User: The target is a DUF2190 family protein: MRLSDGKKIVATVPTGGFKKDVPCLLGALLVVPNFTAAAGDTAVCYTQGHFDGPIKTGDSVSFESEAAYFKNGEFTKTKPTASGDLSQPVGVFIDSGVLLTGGVLTEFVT
The starting binder is a nanobody, numbered sequentially rather than by an antibody scheme: EVQLVESGGGVVQPGRSLRLSCAASGFTFSKSTMHWVRQAPGKGLEWIGNIDDDGDAVYNPSLKSLVTISRDDSTNTLYLQMNSLRAEDTAIYYCARGRGGYYYGYDFDGFESWGKGTLVTVSS

Backbone model:
Amino acid sequence: MRLSDGKKIVATVPTGGFKKDVPCLLGALLVVPNFTAAAGDTAVCYTQGHFDGPIKTGDSVSFESEAAYFKNGEFTKTKPTASGDLSQPVGVFIDSGVLLTGGVLTEFVT
Amino acid sequence: EVQLVESGGGVVQPGRSLRLSCAASGFTFSKSTMHWVRQAPGKGLEWIGNIDDDGDAVYNPSLKSLVTISRDDSTNTLYLQMNSLRAEDTAIYYCARGRGGYYYGYDFDGFESWGKGTLVTVSS
Repeated sequence: MRLSDGKKIVATVPTGGFKKDVPCLLGALLVVPNFTAAAGDTAVCYTQGHFDGPIKTGDSVSFESEAAYFKNGEFTKTKPTASGDLSQPVGVFIDSGVLLTGGVLTEFVT
Repeated sequence: EVQLVESGGGVVQPGRSLRLSCAASGFTFSKSTMHWVRQAPGKGLEWIGNIDDDGDAVYNPSLKSLVTISRDDSTNTLYLQMNSLRAEDTAIYYCARGRGGYYYGYDFDGFESWGKGTLVTVSS
């Protein structure tokens, strides 16, 4: 039985809460909350889609499907290298935004 | 062995400023995202903010006008500057080592190492 189309999920909000349109990690998944919600609530979040940001100021992104990474609350074209950073892409820069592809995120800098 | 040691706490009067330090060892400090967290008496943990390896800081919105986080990679030291202190800022202040990209969706279970804390008491 299919539970949903998977583009949106209902999640238990983690410690620290969700803020509308601010991406965060939910286990191995980068999600974009649909609204602000407190820890322990249930909330809808996007697992994929085309979002306008937040994009790191000064990255000079050309939006030609180059790999997008996520670091410290922002999308960046520069692969992060600090210990514990997510070192795999989360999507691509295209059409003046970031297209999140909904992949499983398991590669972190050691 | 990873060690984080906070210092600079004590008793201060309301309206004053205080700078806390966190001395780090046992890991590559310059390639780590560092966090400040506090716990007021009888309350849960409250995330103050972080600073990543590029020196970019992210703050808890309720505190952003009152605090500044900085780092000195040459001395492996993390700093928290607090201004216009109020009685409600009385807390144990901890530094912590966490994953990069961590901010408003803070997950304290994901912090790799914690200091022992330093007590700040704001009292007349």

Expert: All structures and outcomes here are predicted, not measured.

User: What does changing the binder's phenylalanine 108 to leucine do? Its ring, in CDR3, rests against target Thr15.

Expert: The design ranks higher and becomes the reference. Leu108 only grazes Thr15, while binder Tyr106 gains a backbone hydrogen bond with target Gly16 and binder Tyr103 leaves target Phe70. The smaller side chain may let the loop settle differently.

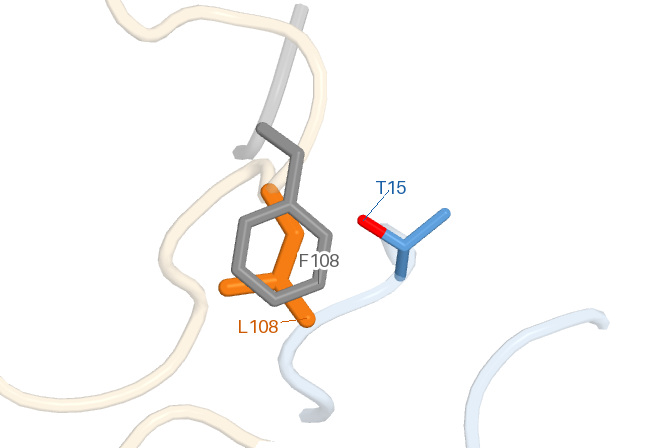
Phenylalanine 108 to leucine near target Thr15, with the old side chain gray, the new one orange and the target blue. Dashes in these pictures mark polar contacts in a single prediction; the text goes by what most predictions agree on, which may be fewer bonds.

User: And lysine 31 to proline, in CDR1? The lysine hydrogen-bonds to target Thr81 and pairs backbones with Ser83.

Expert: That is expected to hurt badly. No reliable pose emerges. Proline lacks a backbone NH and restricts the loop, which could disrupt the Ser83 pairing.

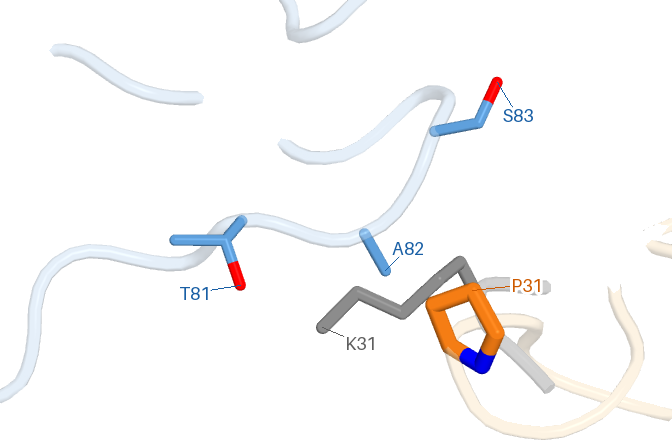
Lysine 31 to proline, with target Thr81, Ala82 and Ser83.

User: What about glycine 101 to isoleucine with tyrosine 102 to tryptophan? Both CDR3 residues brush target Asn72, and the tyrosine also brushes Gly73.

Expert: The ranking hardly moves, so the reference stays. Ile101 meets target Leu25, Phe70 and Phe108, and Trp102 meets Cys24. These added hydrophobic contacts don't explain the lack of gain.

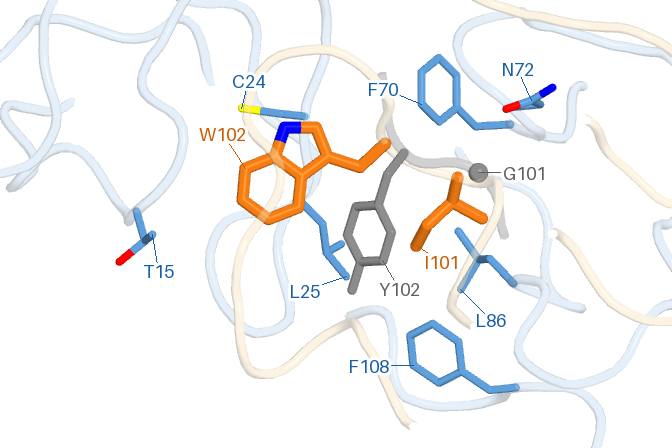
Glycine 101 to isoleucine and tyrosine 102 to tryptophan, with target Cys24, Leu25, Phe70 and Phe108.

User: Suppose the only edit is that lightly touching tyrosine 102 to arginine?

Expert: It ranks far lower, and the binder cannot be placed with confidence. The tyrosine's faint contacts offer no clear reason.

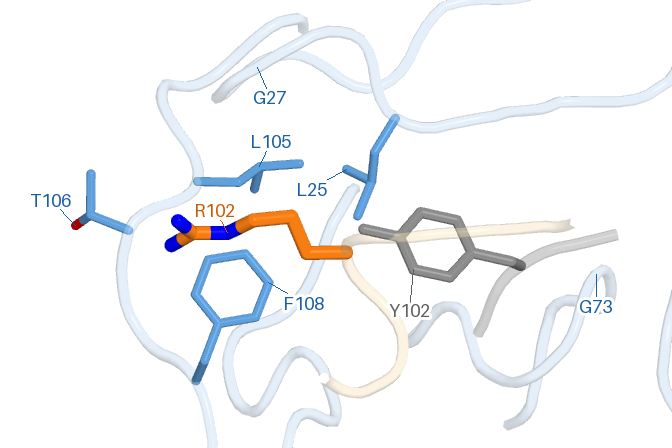
Tyrosine 102 to arginine, overlaid on the reference pose near target Leu25, Gly73 and Phe108.

User: How about tyrosine 104 to histidine? In the reference, this CDR3 ring lies against target Lys19.

Expert: This design ranks lower. His104 only skims target Val22 and Pro23, so the smaller, more polar ring probably covers the surface less well.

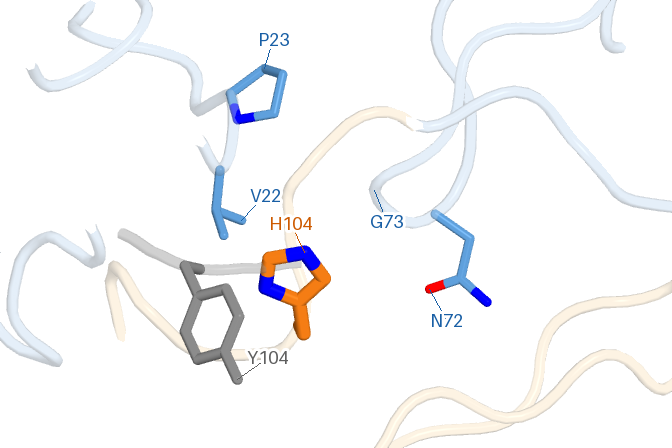
Tyrosine 104 to histidine near target Val22 and Pro23, with the reference overlaid on the new pose.

User: Take valine 58 to threonine with glycine 105 to aspartate. The CDR2 valine grazes target Asn72, and the CDR3 glycine shares a backbone hydrogen bond with target Gly17.

Expert: Together they are expected to hurt greatly, leaving the pose uncertain. Aspartate may crowd the close backbone approach that glycine allows, but neither edit is isolated.

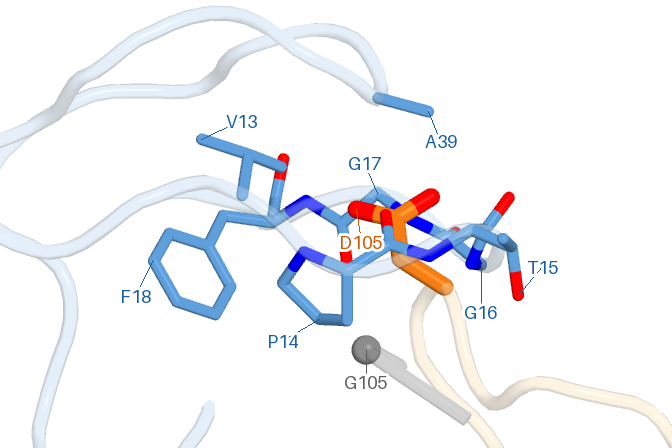
Glycine 105 to aspartate, overlaid on the reference pose near target Thr15, Gly16 and Gly17.

User: What of arginine 99 to glutamine? This CDR3 arginine leans on the target's Phe108.

Expert: It ranks much lower, with no dependable pose. Glutamine is shorter and uncharged, so it may be a poorer partner for that aromatic ring.

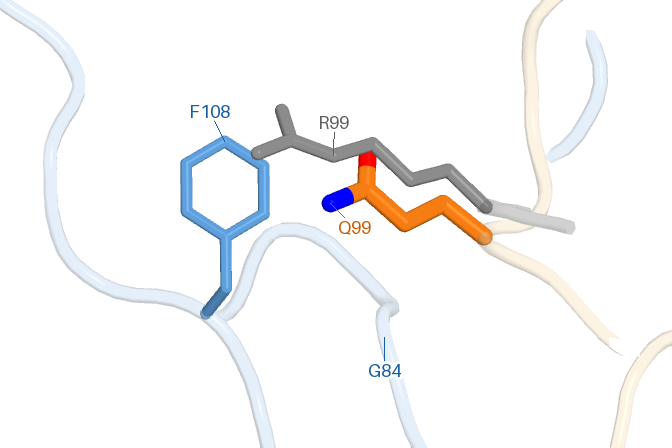
Arginine 99 to glutamine, with target Gly84 and Phe108.

User: And lysine 31 to tyrosine with glycine 101 to threonine? The lysine bonds to target Thr81 and Ser83, while the glycine just reaches Asn72.

Expert: The pair ranks far below the reference, and its placement is unresolved. Both designs replacing Lys31 fare badly, which suggests it matters, though Thr101 could share the blame.

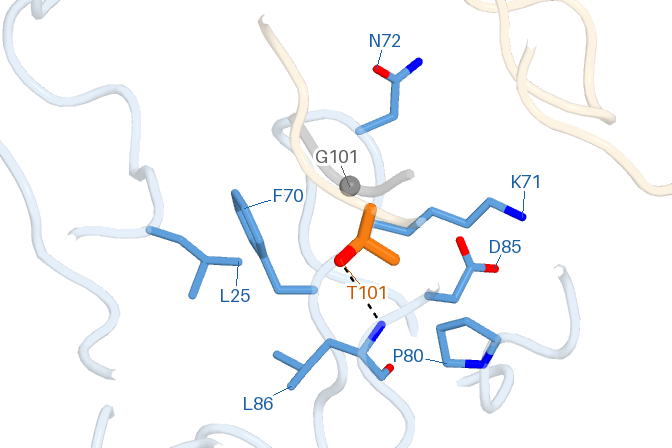
Glycine 101 to threonine, with target Leu25, Phe70 and Asn72.

User: What happens with threonine 33 to tyrosine plus tyrosine 102 to arginine? The CDR1 threonine has only glancing contact with target Asp85, as the tyrosine does with Asn72 and Gly73.

Expert: This ranks higher, and both edits enter the reference. Tyr33 fits against target Lys71, Asn72, Ala82 and Asp85, hydrogen-bonding to Asp85. Arg102 touches target Val22 and Gly73 and forms a salt bridge with Glu74. The pose shifts, trading several hydrogen bonds and breaking binder Asp54's salt bridge to target Lys56. Since Arg102 alone ranks far lower, Tyr33 appears to make the difference, probably by spanning a gap threonine cannot.

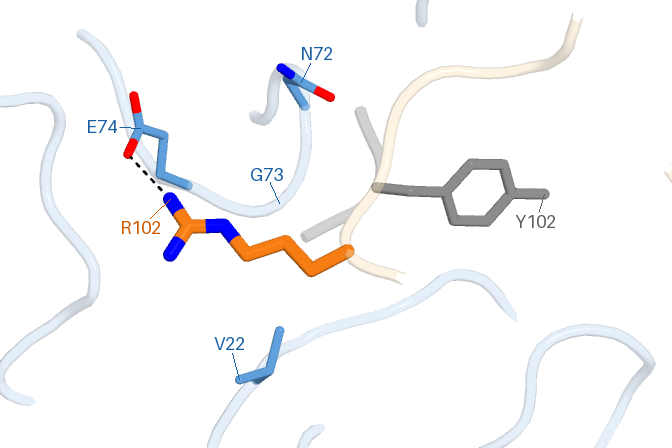
Tyrosine 102 to arginine near target Val22, Gly73 and Glu74, with the previous reference overlaid on the new pose.

User: How does serine 32 to tyrosine fare? This CDR1 serine has no consistent target contact.

Expert: It is expected to help and is carried forward. Tyr32 settles against target Ser83, and the pose moves again. Binder Asp54 regains its bridge to target Lys56 and binder Asp56 its backbone bond to Asn72, although binder Asp52 loses a bridge to Lys71. The added ring and the repositioning may both contribute.

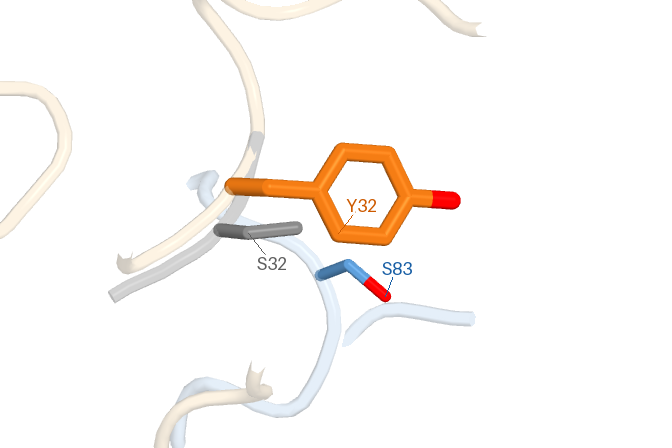
Serine 32 to tyrosine, beside target Ser83.

User: And tyrosine 106 to glutamate, in CDR3? The tyrosine now makes no lasting contact with the target.

Expert: The design ranks about level and is not kept. Glutamate finds no steady partner either, which may explain the tolerance, although hydrogen bonds from binder Arg99 to target Val109 and binder Gly101 to target Gly84 disappear.

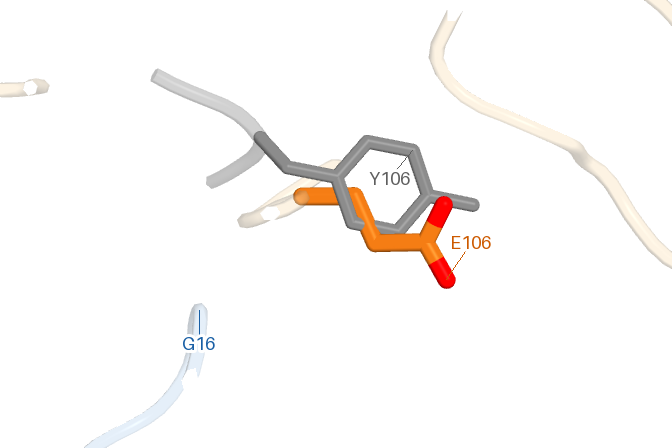
Tyrosine 106 to glutamate, with target Gly16.

User: What about changing arginine 102 back to tyrosine? In the current pose, the arginine merely brushes target Leu25.

Expert: That ranks lower, so Arg102 stays. Tyr102 holds no stable contact, the pose shifts, and binder Arg99 loses its packing against target Ser83 and its bond to Val109. In this setting, Arg102 may support the loop's position indirectly.

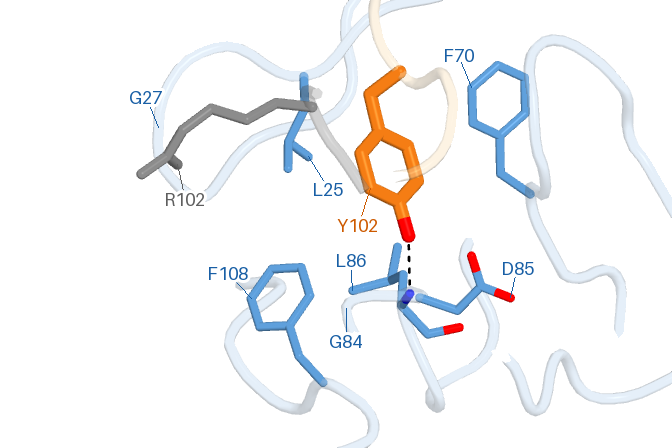
Arginine 102 to tyrosine, with target Leu25, Phe70 and Phe108.

User: Consider tyrosine 33 to tryptophan. The tyrosine sits against target Asn72, Ala82 and Asp85, hydrogen-bonding to the last.

Expert: The edit is expected to hurt severely. No convincing pose remains. Tryptophan lacks the hydroxyl and may be too bulky here.

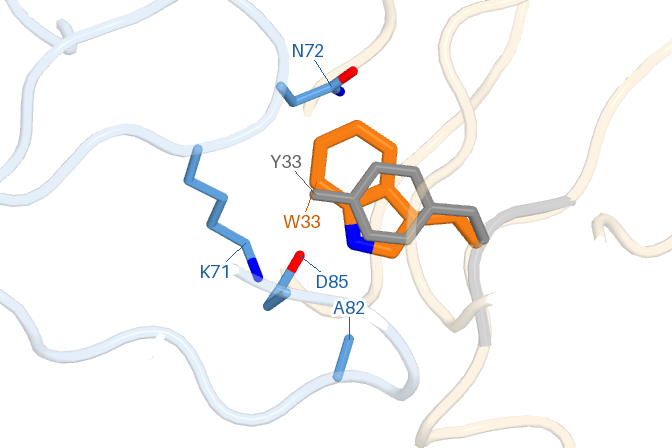
Tyrosine 33 to tryptophan, overlaid on the reference pose near target Asn72, Ala82 and Asp85.

User: What does aspartate 54 to glutamate do? This CDR2 residue forms a salt bridge with target Lys56.

Expert: It makes little difference, and the reference stands. Glu54 keeps the bridge and also touches target Lys71, suggesting that either length can deliver the charge.

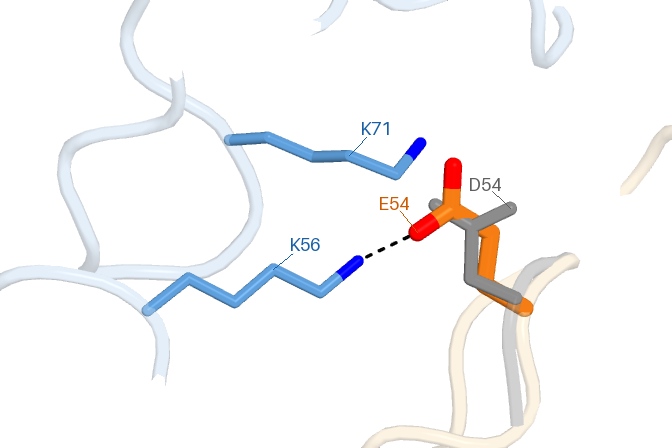
Aspartate 54 to glutamate, with target Lys56 and Lys71.

User: And tyrosine 33 to serine, at that contact with target Asn72, Ala82 and Asp85?

Expert: Serine ranks far lower and yields no trustworthy pose. Its hydroxyl probably falls short of Asp85. Alongside threonine and tryptophan, this suggests the site needs tyrosine's combination of ring, reach and hydroxyl.

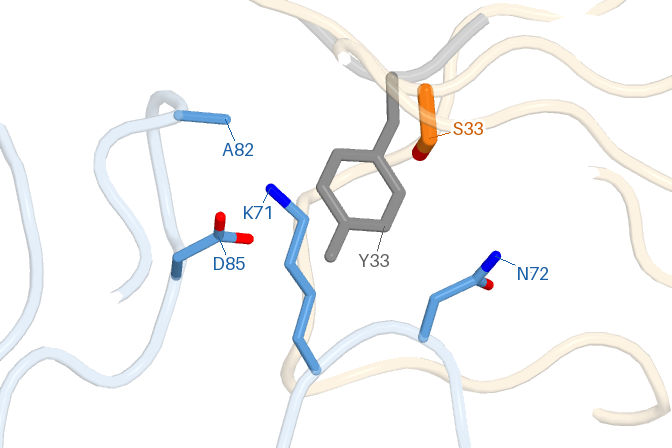
Tyrosine 33 to serine, with target Asn72, Ala82 and Asp85.

User: How about aspartate 52 to asparagine with aspartate 56 to arginine, in CDR2? Asp52 lies against target Lys71 and Asn72. Asp56 bridges to target Lys56 and bonds through its backbone to Asn72.

Expert: This design ranks much lower. In a shifted pose, both new residues hydrogen-bond to target Asn72, and Arg56 pairs with Glu74. However, the Lys56 salt bridges from binder positions 54 and 56 vanish, as does binder Asn50's bond to Asn72. Losing negative charge beside two target lysines is a plausible cause, though the edits cannot be separated.

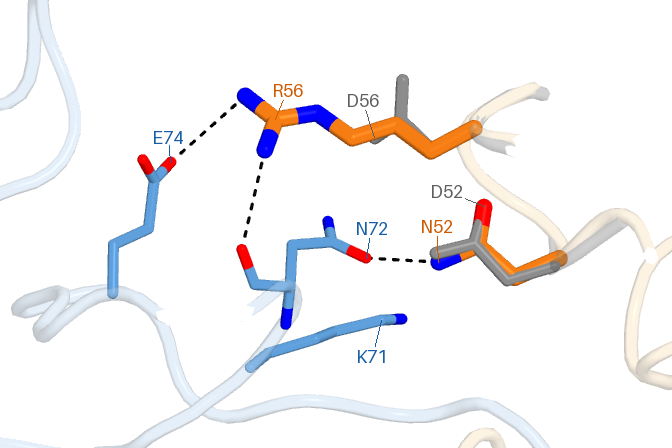
Aspartate 52 to asparagine and aspartate 56 to arginine near target Lys71, Asn72 and Glu74, with the reference overlaid on the new pose.

User: Which design is best overall?

Expert: The one combining phenylalanine 108 to leucine, threonine 33 to tyrosine, tyrosine 102 to arginine and serine 32 to tyrosine. It ranks far higher than the start, with a confidently predicted interface. Its sequence is: EVQLVESGGGVVQPGRSLRLSCAASGFTFSKYYMHWVRQAPGKGLEWIGNIDDDGDAVYNPSLKSLVTISRDDSTNTLYLQMNSLRAEDTAIYYCARGRGGRYYGYDLDGFESWGKGTLVTVSS

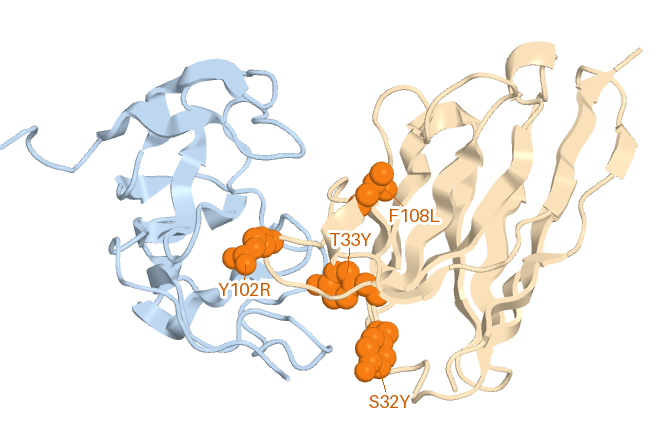
The final complex, with the target pale blue, the binder pale orange and the changed side chains as orange spheres.

User: So what does this target want from a binder?

Expert: In CDR1, the predictions favor tyrosine at 33 to reach target Asp85, a ring at 32 against Ser83, and Lys31 retained, its backbone paired with Ser83. In CDR2, they favor acidic residues at 52, 53, 54 and 56 facing target Lys56 and Lys71, with binder Asn50 bonding to Asn72.

In CDR3, they favor Arg99 bonding to target Ser83 and Val109, with binder Gly100 and Gly101 pairing backbones with Ser83 and Gly84. Tyrosine is preferred over histidine at 104 and leucine over phenylalanine at 108, while arginine at 102 is favored only alongside Tyr33. Glutamate is tolerated at 54 and 106.

They disfavor proline at 31, serine or tryptophan at 33, glutamine at 99, and trading CDR2's negative charge for positive. Extra hydrophobic contact alone is not necessarily expected to help.